# Substitutions in a minibinder against MraZ

The target was the transcriptional regulator MraZ from Rhodobacterales: MSIPAKFRSVLEQNDPDWEKGESVVMVAVFGDHLSDHVECYTVAAMTEIEDMIEDMPQGDAETEALIDCFLTQSMEFSIDDTGRIVLPARLRAKIGIEPGEAISFVGRGKTFEIWNPDTFSAARAAKRESWQEERGLDLKTFNPQAIFDKYRKPRTTASAEEEN

The starting minibinder had 63 residues: SNKYDEVTIIIQPFEYKGKEYTFNHVIMYQEKYDKYDYEWDVYDENDEKIEDEDEAEEIASSL

The two are predicted to dock like this:
Amino acid sequence: MSIPAKFRSVLEQNDPDWEKGESVVMVAVFGDHLSDHVECYTVAAMTEIEDMIEDMPQGDAETEALIDCFLTQSMEFSIDDTGRIVLPARLRAKIGIEPGEAISFVGRGKTFEIWNPDTFSAARAAKRESWQEERGLDLKTFNPQAIFDKYRKPRTTASAEEEN
Amino acid sequence: SNKYDEVTIIIQPFEYKGKEYTFNHVIMYQEKYDKYDYEWDVYDENDEKIEDEDEAEEIASSL
């Protein structure tokens, strides 16, 4: 599979040891907190996670769970300018993809995720439906502004006005 | 800001006339406007973009 140039650029910009013409490091996290996708971290982002865990009480259940999810169940990839990597069978099984199938890469900021496209679409649809059911919203009359007004902190007049 | 909050790239490997290509479908989302912008590109077996639009369209039409 090939890592898109946009996401390779994110990895390069956040790897202190990377120099132009060299392969870049990607850290794939596949812990049990993820049901059907992989989260890809830059060297800088993973270093921040490692530093946070180091500062936590060692031996605590919460600390051990984070170690298991992010450090034990992680793998480094070296990515050249072709962007090609070989996912191990464990990661292909977790994502639910086979060779030659479509792959979704999703980025929000300085990390990105790897998904089976159908699983991703289903997860987005399920999350949207659950959110609407939980809040009792009518899909035909959905009004985002009314939702924003609900969570705005009241002013001294107790008016629920939108604040920019 | 005019920056995208989420970028999704769907990569589809495919074969055309015995050669391997990759189709990239790019979906760019701005949460502020609930707006999607779309792009697509075709890459050859060396991960090089096919810059000729007519050539890329011909190859992609095989999908």

The site centred on the target strand from Ile103 to Gly107. The binder's first strand ran alongside it, with residues 7, 9 and 11 making backbone hydrogen bonds to the target's Gly107, Phe105 and Ile103. Nearby, the target offered a nonpolar patch at Pro4 and Phe7, and arginines at 84, 108 and 124.

All structures and all effects on binding were computed, not measured. Each round altered the best binder so far, the template, and was compared with it.

## Round 1: V7A+Q12A

Binder Val7 lay against the target's Lys6, while Gln12 touched target Ala102 and hydrogen-bonded to the Gly100 backbone. With both alanines installed, the binder was predicted to be far inferior. No reliable complex emerged. Trimming both ends of the strand may have removed too much contact surface.

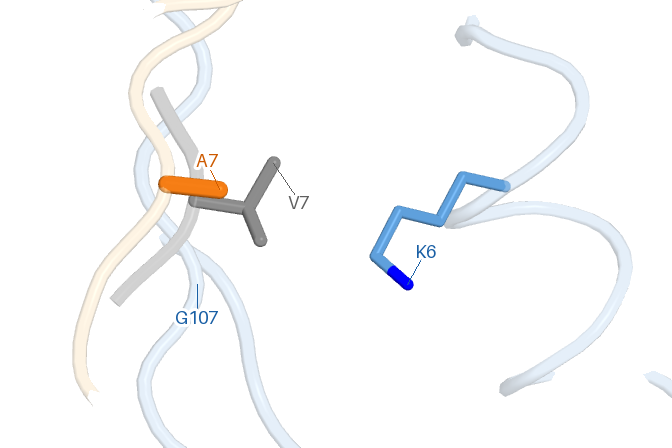
V7A laid onto the template's pose near Lys6 and Gly107, with the old side chain gray, the new one orange and target residues blue. Throughout, dashed lines are the polar contacts of just the one model drawn; the text follows the consensus of the predictions, so the two can differ.

## Round 2: E6Q+D47L

Binder Glu6 formed salt bridges with the target's Arg108 and Arg124, and loop residue Asp47 touched target Thr82. Given these substitutions, the binder was expected to bind much worse. Its placement became uncertain. Losing two acids beside an arginine-rich surface was a plausible cause, though neither was tested alone.

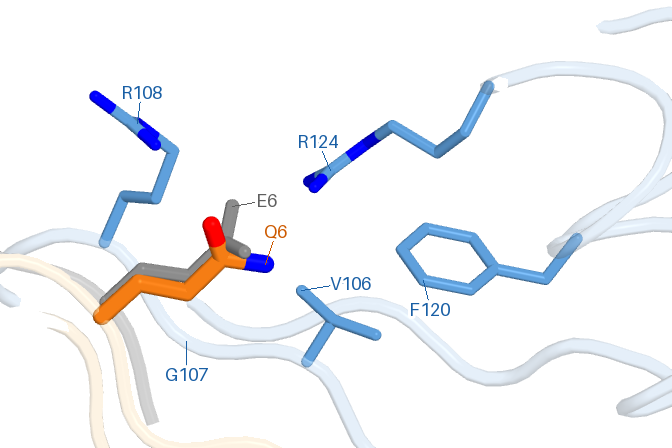
E6Q laid onto the template's pose near Val106, Arg108 and Arg124.

## Round 3: I11L+Q12R+D41E

Binder Ile11 rested on the target's Pro4 and Phe105, Gln12 bonded to target Gly100, and Asp41, on the third strand, had no steady partner. The variant was modelled as binding about the same. In a shifted pose, Leu11 kept Phe105 but lost Pro4, and Arg12 kept only Ala102. The preserved backbone pairing at 11 perhaps sufficed.

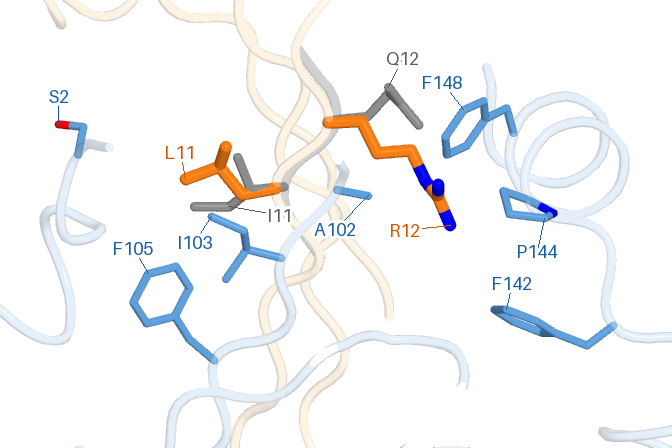
I11L and Q12R near Ala102, Ile103 and Phe105, with the old binder laid onto the new pose.

## Round 4: I11V

This substitution removed one carbon from binder Ile11, which lay against the target's Pro4 and Phe105. Introducing it raised predicted binding, and the variant became the template. Val11 kept the same partners while the pose shifted. A smaller side chain, still β-branched and suited to a strand, may have let the chains settle together better.

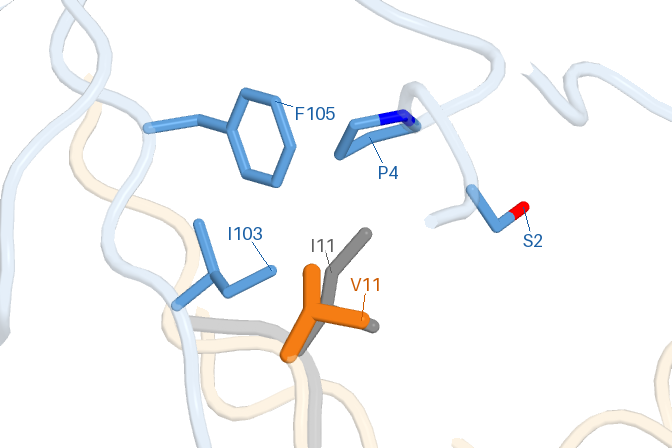
I11V near Pro4, Ile103 and Phe105, with the old binder laid onto the new pose.

## Round 5: Q12T

Binder Gln12 reached the target's Gly100 backbone and Ala102. The threonine variant was computed to be affinity-neutral and was not kept. The pose shifted, and Thr12 retained Ala102 without the hydrogen bond, suggesting that this bond was dispensable.

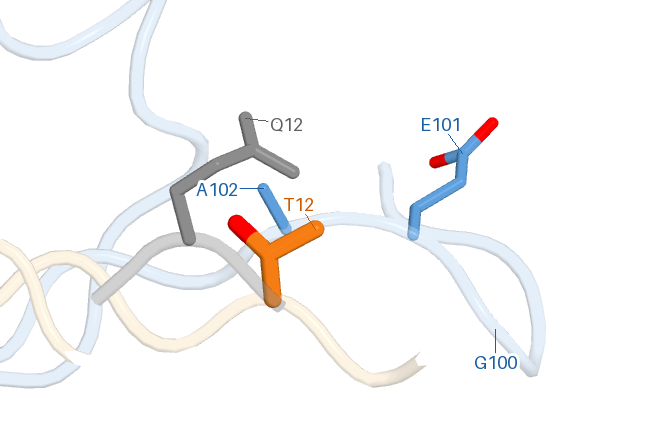
Q12T beside Gly100, Glu101 and Ala102.

## Round 6: V11I+K49L

Binder Val11 contacted the target's Pro4 and Phe105; loop residue Lys49 had no steady contact. The predicted outcome was a loss of binding. Ile11 kept those partners, but the pose moved. Binder Gln12 lost its hydrogen bond, and Asp47 traded the target's Arg8 and Thr82 for Arg84. This agreed with a preference for valine at 11, although K49L may have contributed.

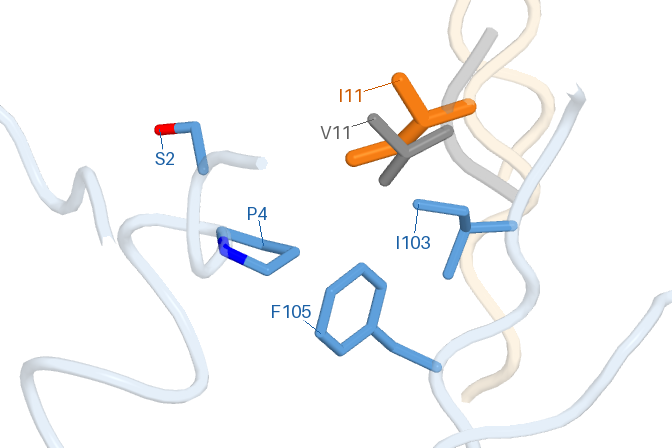
V11I among Pro4, Ile103 and Phe105.

## Round 7: I10K+E57R

Binder Ile10 only grazed the target's Ala102, Ile103, Ser104 and Pro117, and helical Glu57 had no lasting partner. The new binder was predicted to be equivalent, so the template stayed. In a shifted pose, Lys10 leaned on Pro117 and Arg57 found no partner. Lysine's aliphatic stem probably stood in for isoleucine.

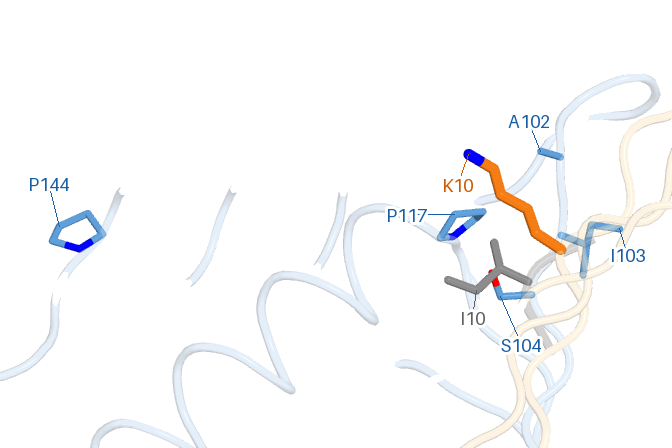
I10K near Ala102, Ser104 and Pro117.

## Round 8: Q12N+H25V

Binder Gln12 engaged the target's Gly100 and Ala102, whereas second-strand His25 had no steady contact. With this pair, the binder was expected to bind far worse. The pose moved, Asn12 merely brushed Ala102, and Val25 met target Ile147. Since threonine had managed without the Gly100 bond, the weakened Ala102 contact or the change at 25 was a likelier cause.

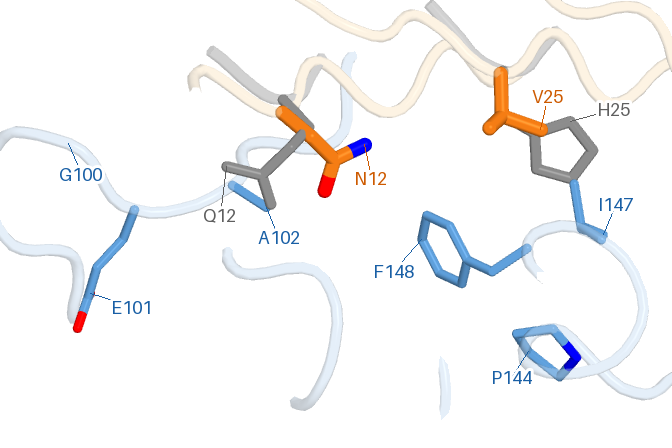
Q12N and H25V with Gly100, Ala102 and Ile147.

## Round 9: T8E+N24Q+D47N

Binder Thr8 touched the target's Val106, and second-strand Asn24 skimmed target Pro4. Asp47 contacted the target's Thr82 and formed a salt bridge with its Arg8. The variant was modelled as binding better and became the template.

In the shifted pose, Glu8 hydrogen-bonded to target Ser104, lay against Val106 and Phe120, and formed a salt bridge with Arg124. Asn47 bonded to the Thr82 backbone, Gln24 stayed peripheral, and binder Asp34 paired with target Arg128. Glutamate seemed well matched, with a stem for the nonpolar residues and a charged tip for arginine, but its contribution was not isolated.

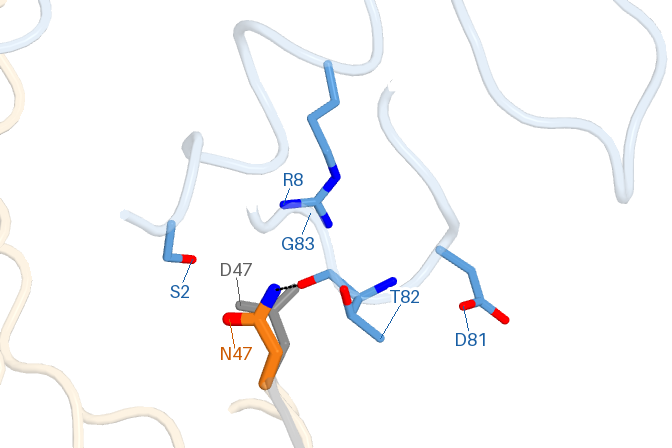
D47N near Arg8, Thr82 and Gly83.

## Round 10: E8I+I10L

Binder Glu8 engaged the target's Ser104, Val106, Phe120 and Arg124, and Ile10 now rested on target Pro117. Introducing the pair sharply lowered predicted binding. No dependable pose was found. Isoleucine could supply neither of glutamate's polar interactions, a likely cost, although Leu10 may also have mattered.

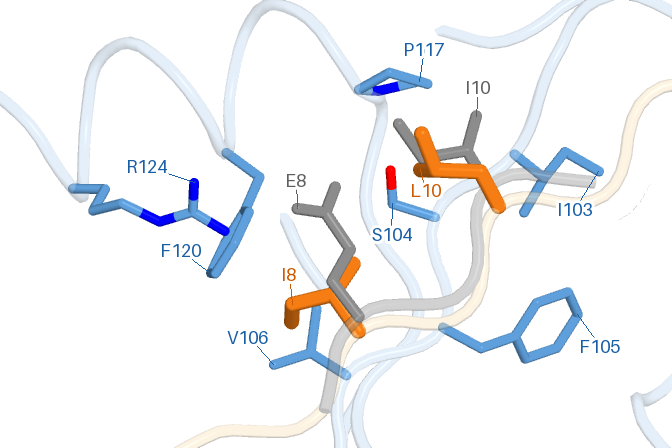
E8I and I10L laid onto the template's pose near Ser104, Pro117 and Arg124.

## Round 11: V7I+V26Y

Binder Val7 touched the target's Lys6 and paired with its Gly107; second-strand Val26 had no steady contact. The combination was computed to be affinity-enhancing and became the template. Ile7 kept the same partners, Tyr26 gained none, and binder Tyr29 acquired a hydrogen bond to target Arg128. Better coverage of the Lys6 stem or a steadier binder sheet could have been responsible.

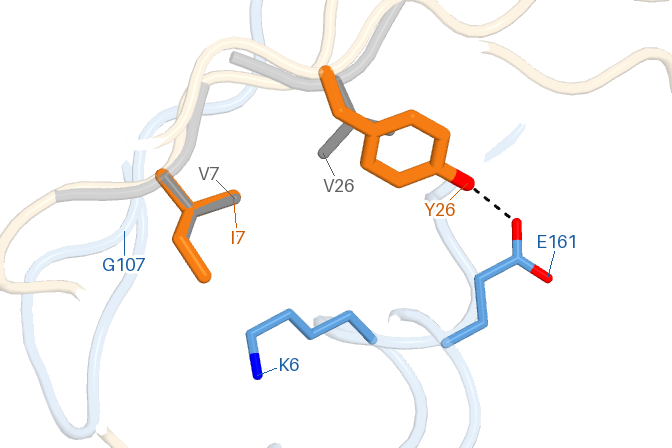
V7I and V26Y with Lys6, Gly107 and Glu161, the old binder laid onto the new pose.

## Round 12: E8I+F23Q+E53R

Binder Glu8 linked the target's Ser104 and Arg124, while second-strand Phe23 and helical Glu53 had no steady partners. The predicted outcome was a large loss of binding. Ile8 still touched Val106 and Phe120 but made neither polar link, and the shifted binder lost both bonds to target Arg128. This second setback involving E8I suggested that nonpolar contact alone was insufficient there, though F23Q might also have disturbed the fold.

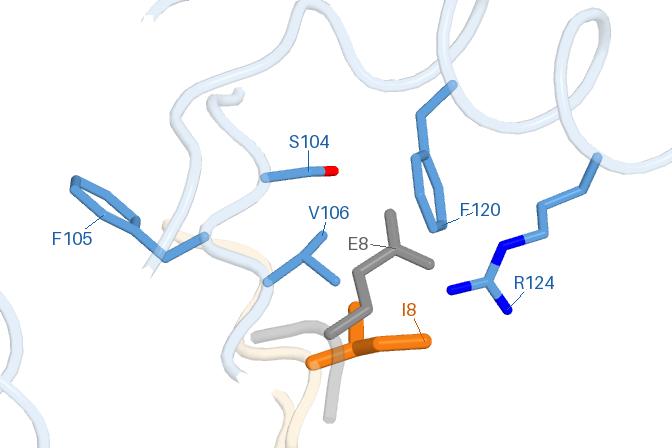
E8I among Ser104, Val106, Phe120 and Arg124.

## Round 13: E45L

Binder Glu45, in a loop, hydrogen-bonded through its backbone to the target's Arg84. With leucine installed, the binder was predicted to be equivalent and was not kept. The bond survived, presumably because it needed no particular side chain. Binder Glu20 also paired with Arg84, while Tyr29 lost its hydrogen bond.

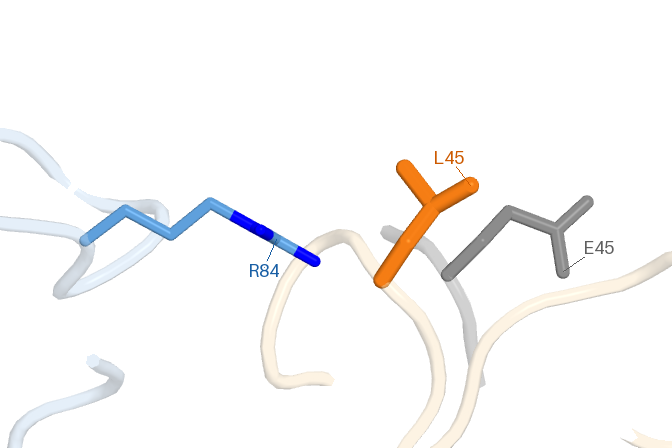
E45L beside Arg84.

## Round 14: I9K+E53I

Binder Ile9 sat against the target's Pro4 and Phe7 in the middle of the paired strand; Glu53 had no steady contact. Given both substitutions, the binder was expected to bind much worse. The complex could not be modelled reliably. A charge on that nonpolar patch was the likelier culprit, though it was not tested alone.

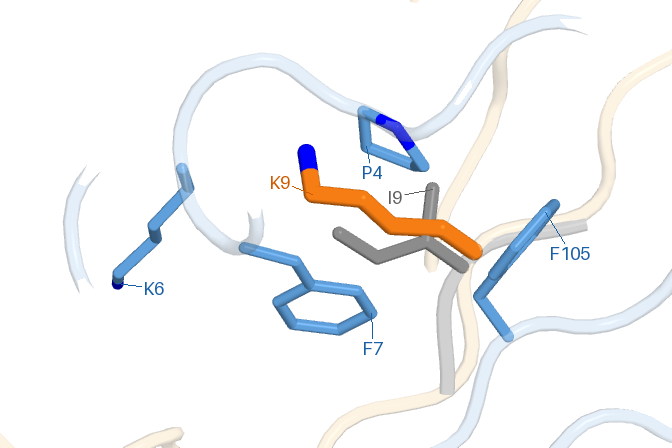
I9K laid onto the template's pose near Pro4, Phe7 and Phe105.

## Round 15: Y43F

Binder Tyr43, on the third strand, made no lasting contact with the target. Without its hydroxyl, the binder was modelled as binding about the same, and the template stayed. Phe43 was likewise unengaged. Binder Tyr29 again lost its bond to target Arg128, which therefore seemed to matter little.

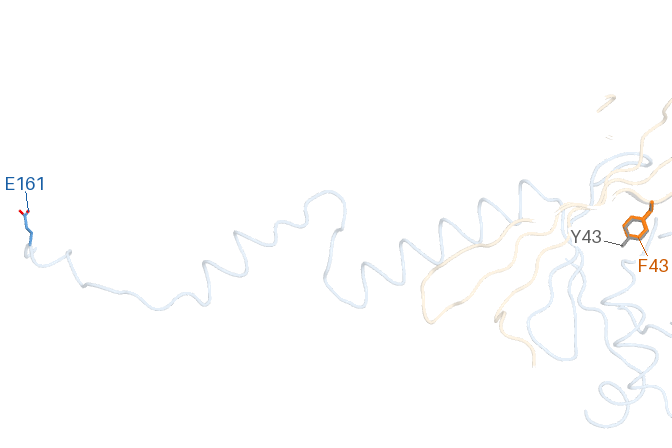
Y43F shown with Glu161.

## Round 16: S1R

Binder Ser1, at the amino terminus, had no steady partner on the target. Introducing arginine lowered predicted binding. Arg1 had no partner either, so the contacts did not explain the result.

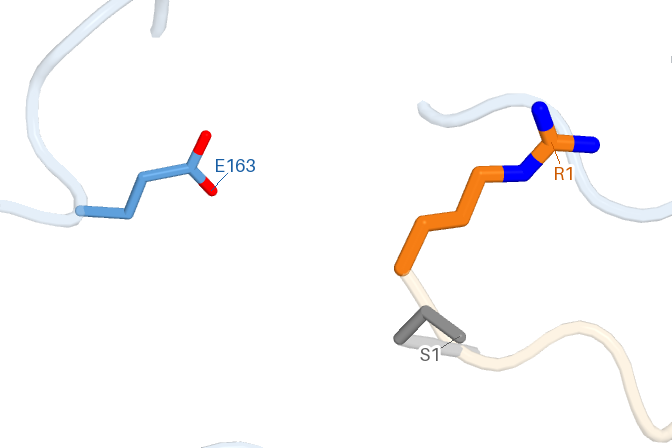
S1R shown with Glu163.

## Round 17: S1K+I10Y

Binder Ser1 was unengaged, and Ile10 rested on the target's Pro117. This variant was computed to be affinity-reducing. Lys1 found no partner, Tyr10 added contact with target Ala102, and binder Val11 lost target Pro4. The bulky ring may have disturbed its neighbour, but a basic first residue had already been unfavourable alone.

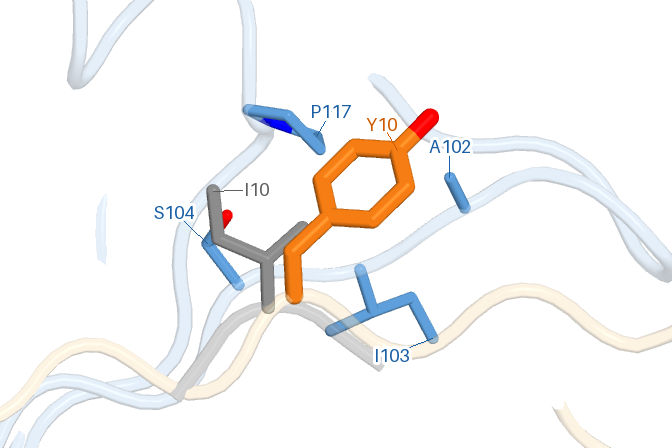
I10Y near Ala102, Ser104 and Pro117.

## The resulting binder

The best design came from round 11 and carried V7I+T8E+I11V+N24Q+V26Y+D47N. It was predicted to bind far better than the starting binder, with a confidently modelled interface.

Its sequence was: SNKYDEIEIIVQPFEYKGKEYTFQHYIMYQEKYDKYDYEWDVYDENNEKIEDEDEAEEIASSL

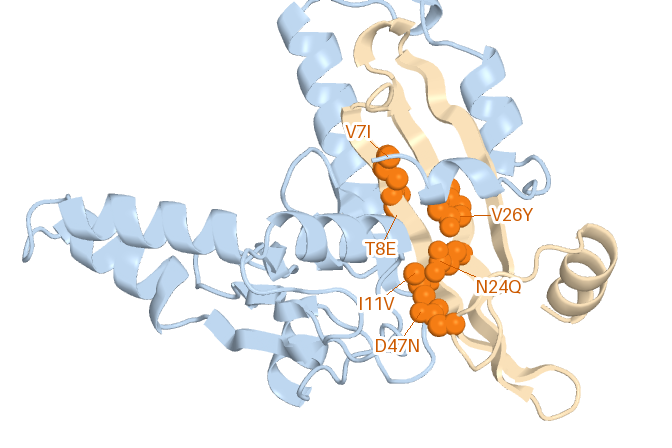
The final complex, with the target pale blue, the binder pale orange and the substituted side chains as orange spheres.

## What the target wants

The predictions favored a binder strand, residues 6 to 13, paired with the target's Ile103 to Gly107. One face suited nonpolar, β-branched side chains: Ile7 against target Lys6, Ile9 against Pro4 and Phe7, and Val11 against Pro4 and Phe105. Only the valine's benefit was isolated. The other face suited acids, with Glu6 meeting target Arg108 and Glu8 reaching Ser104 and Arg124.

Binder position 10 tolerated lysine, and position 12 accepted residues that maintained contact with target Ala102. Outside the strand, binder Asp34 paired with target Arg128 and Asn47 bonded to the Thr82 backbone, while position 45 appeared to need only its main chain.

The predictions argued against a basic residue at binder position 1. On evidence from combined substitutions, they also disfavored removing the acids at 6 or 8, placing a charge at 9, trimming 7 and 12 to alanine, and putting tyrosine at 10 or asparagine at 12.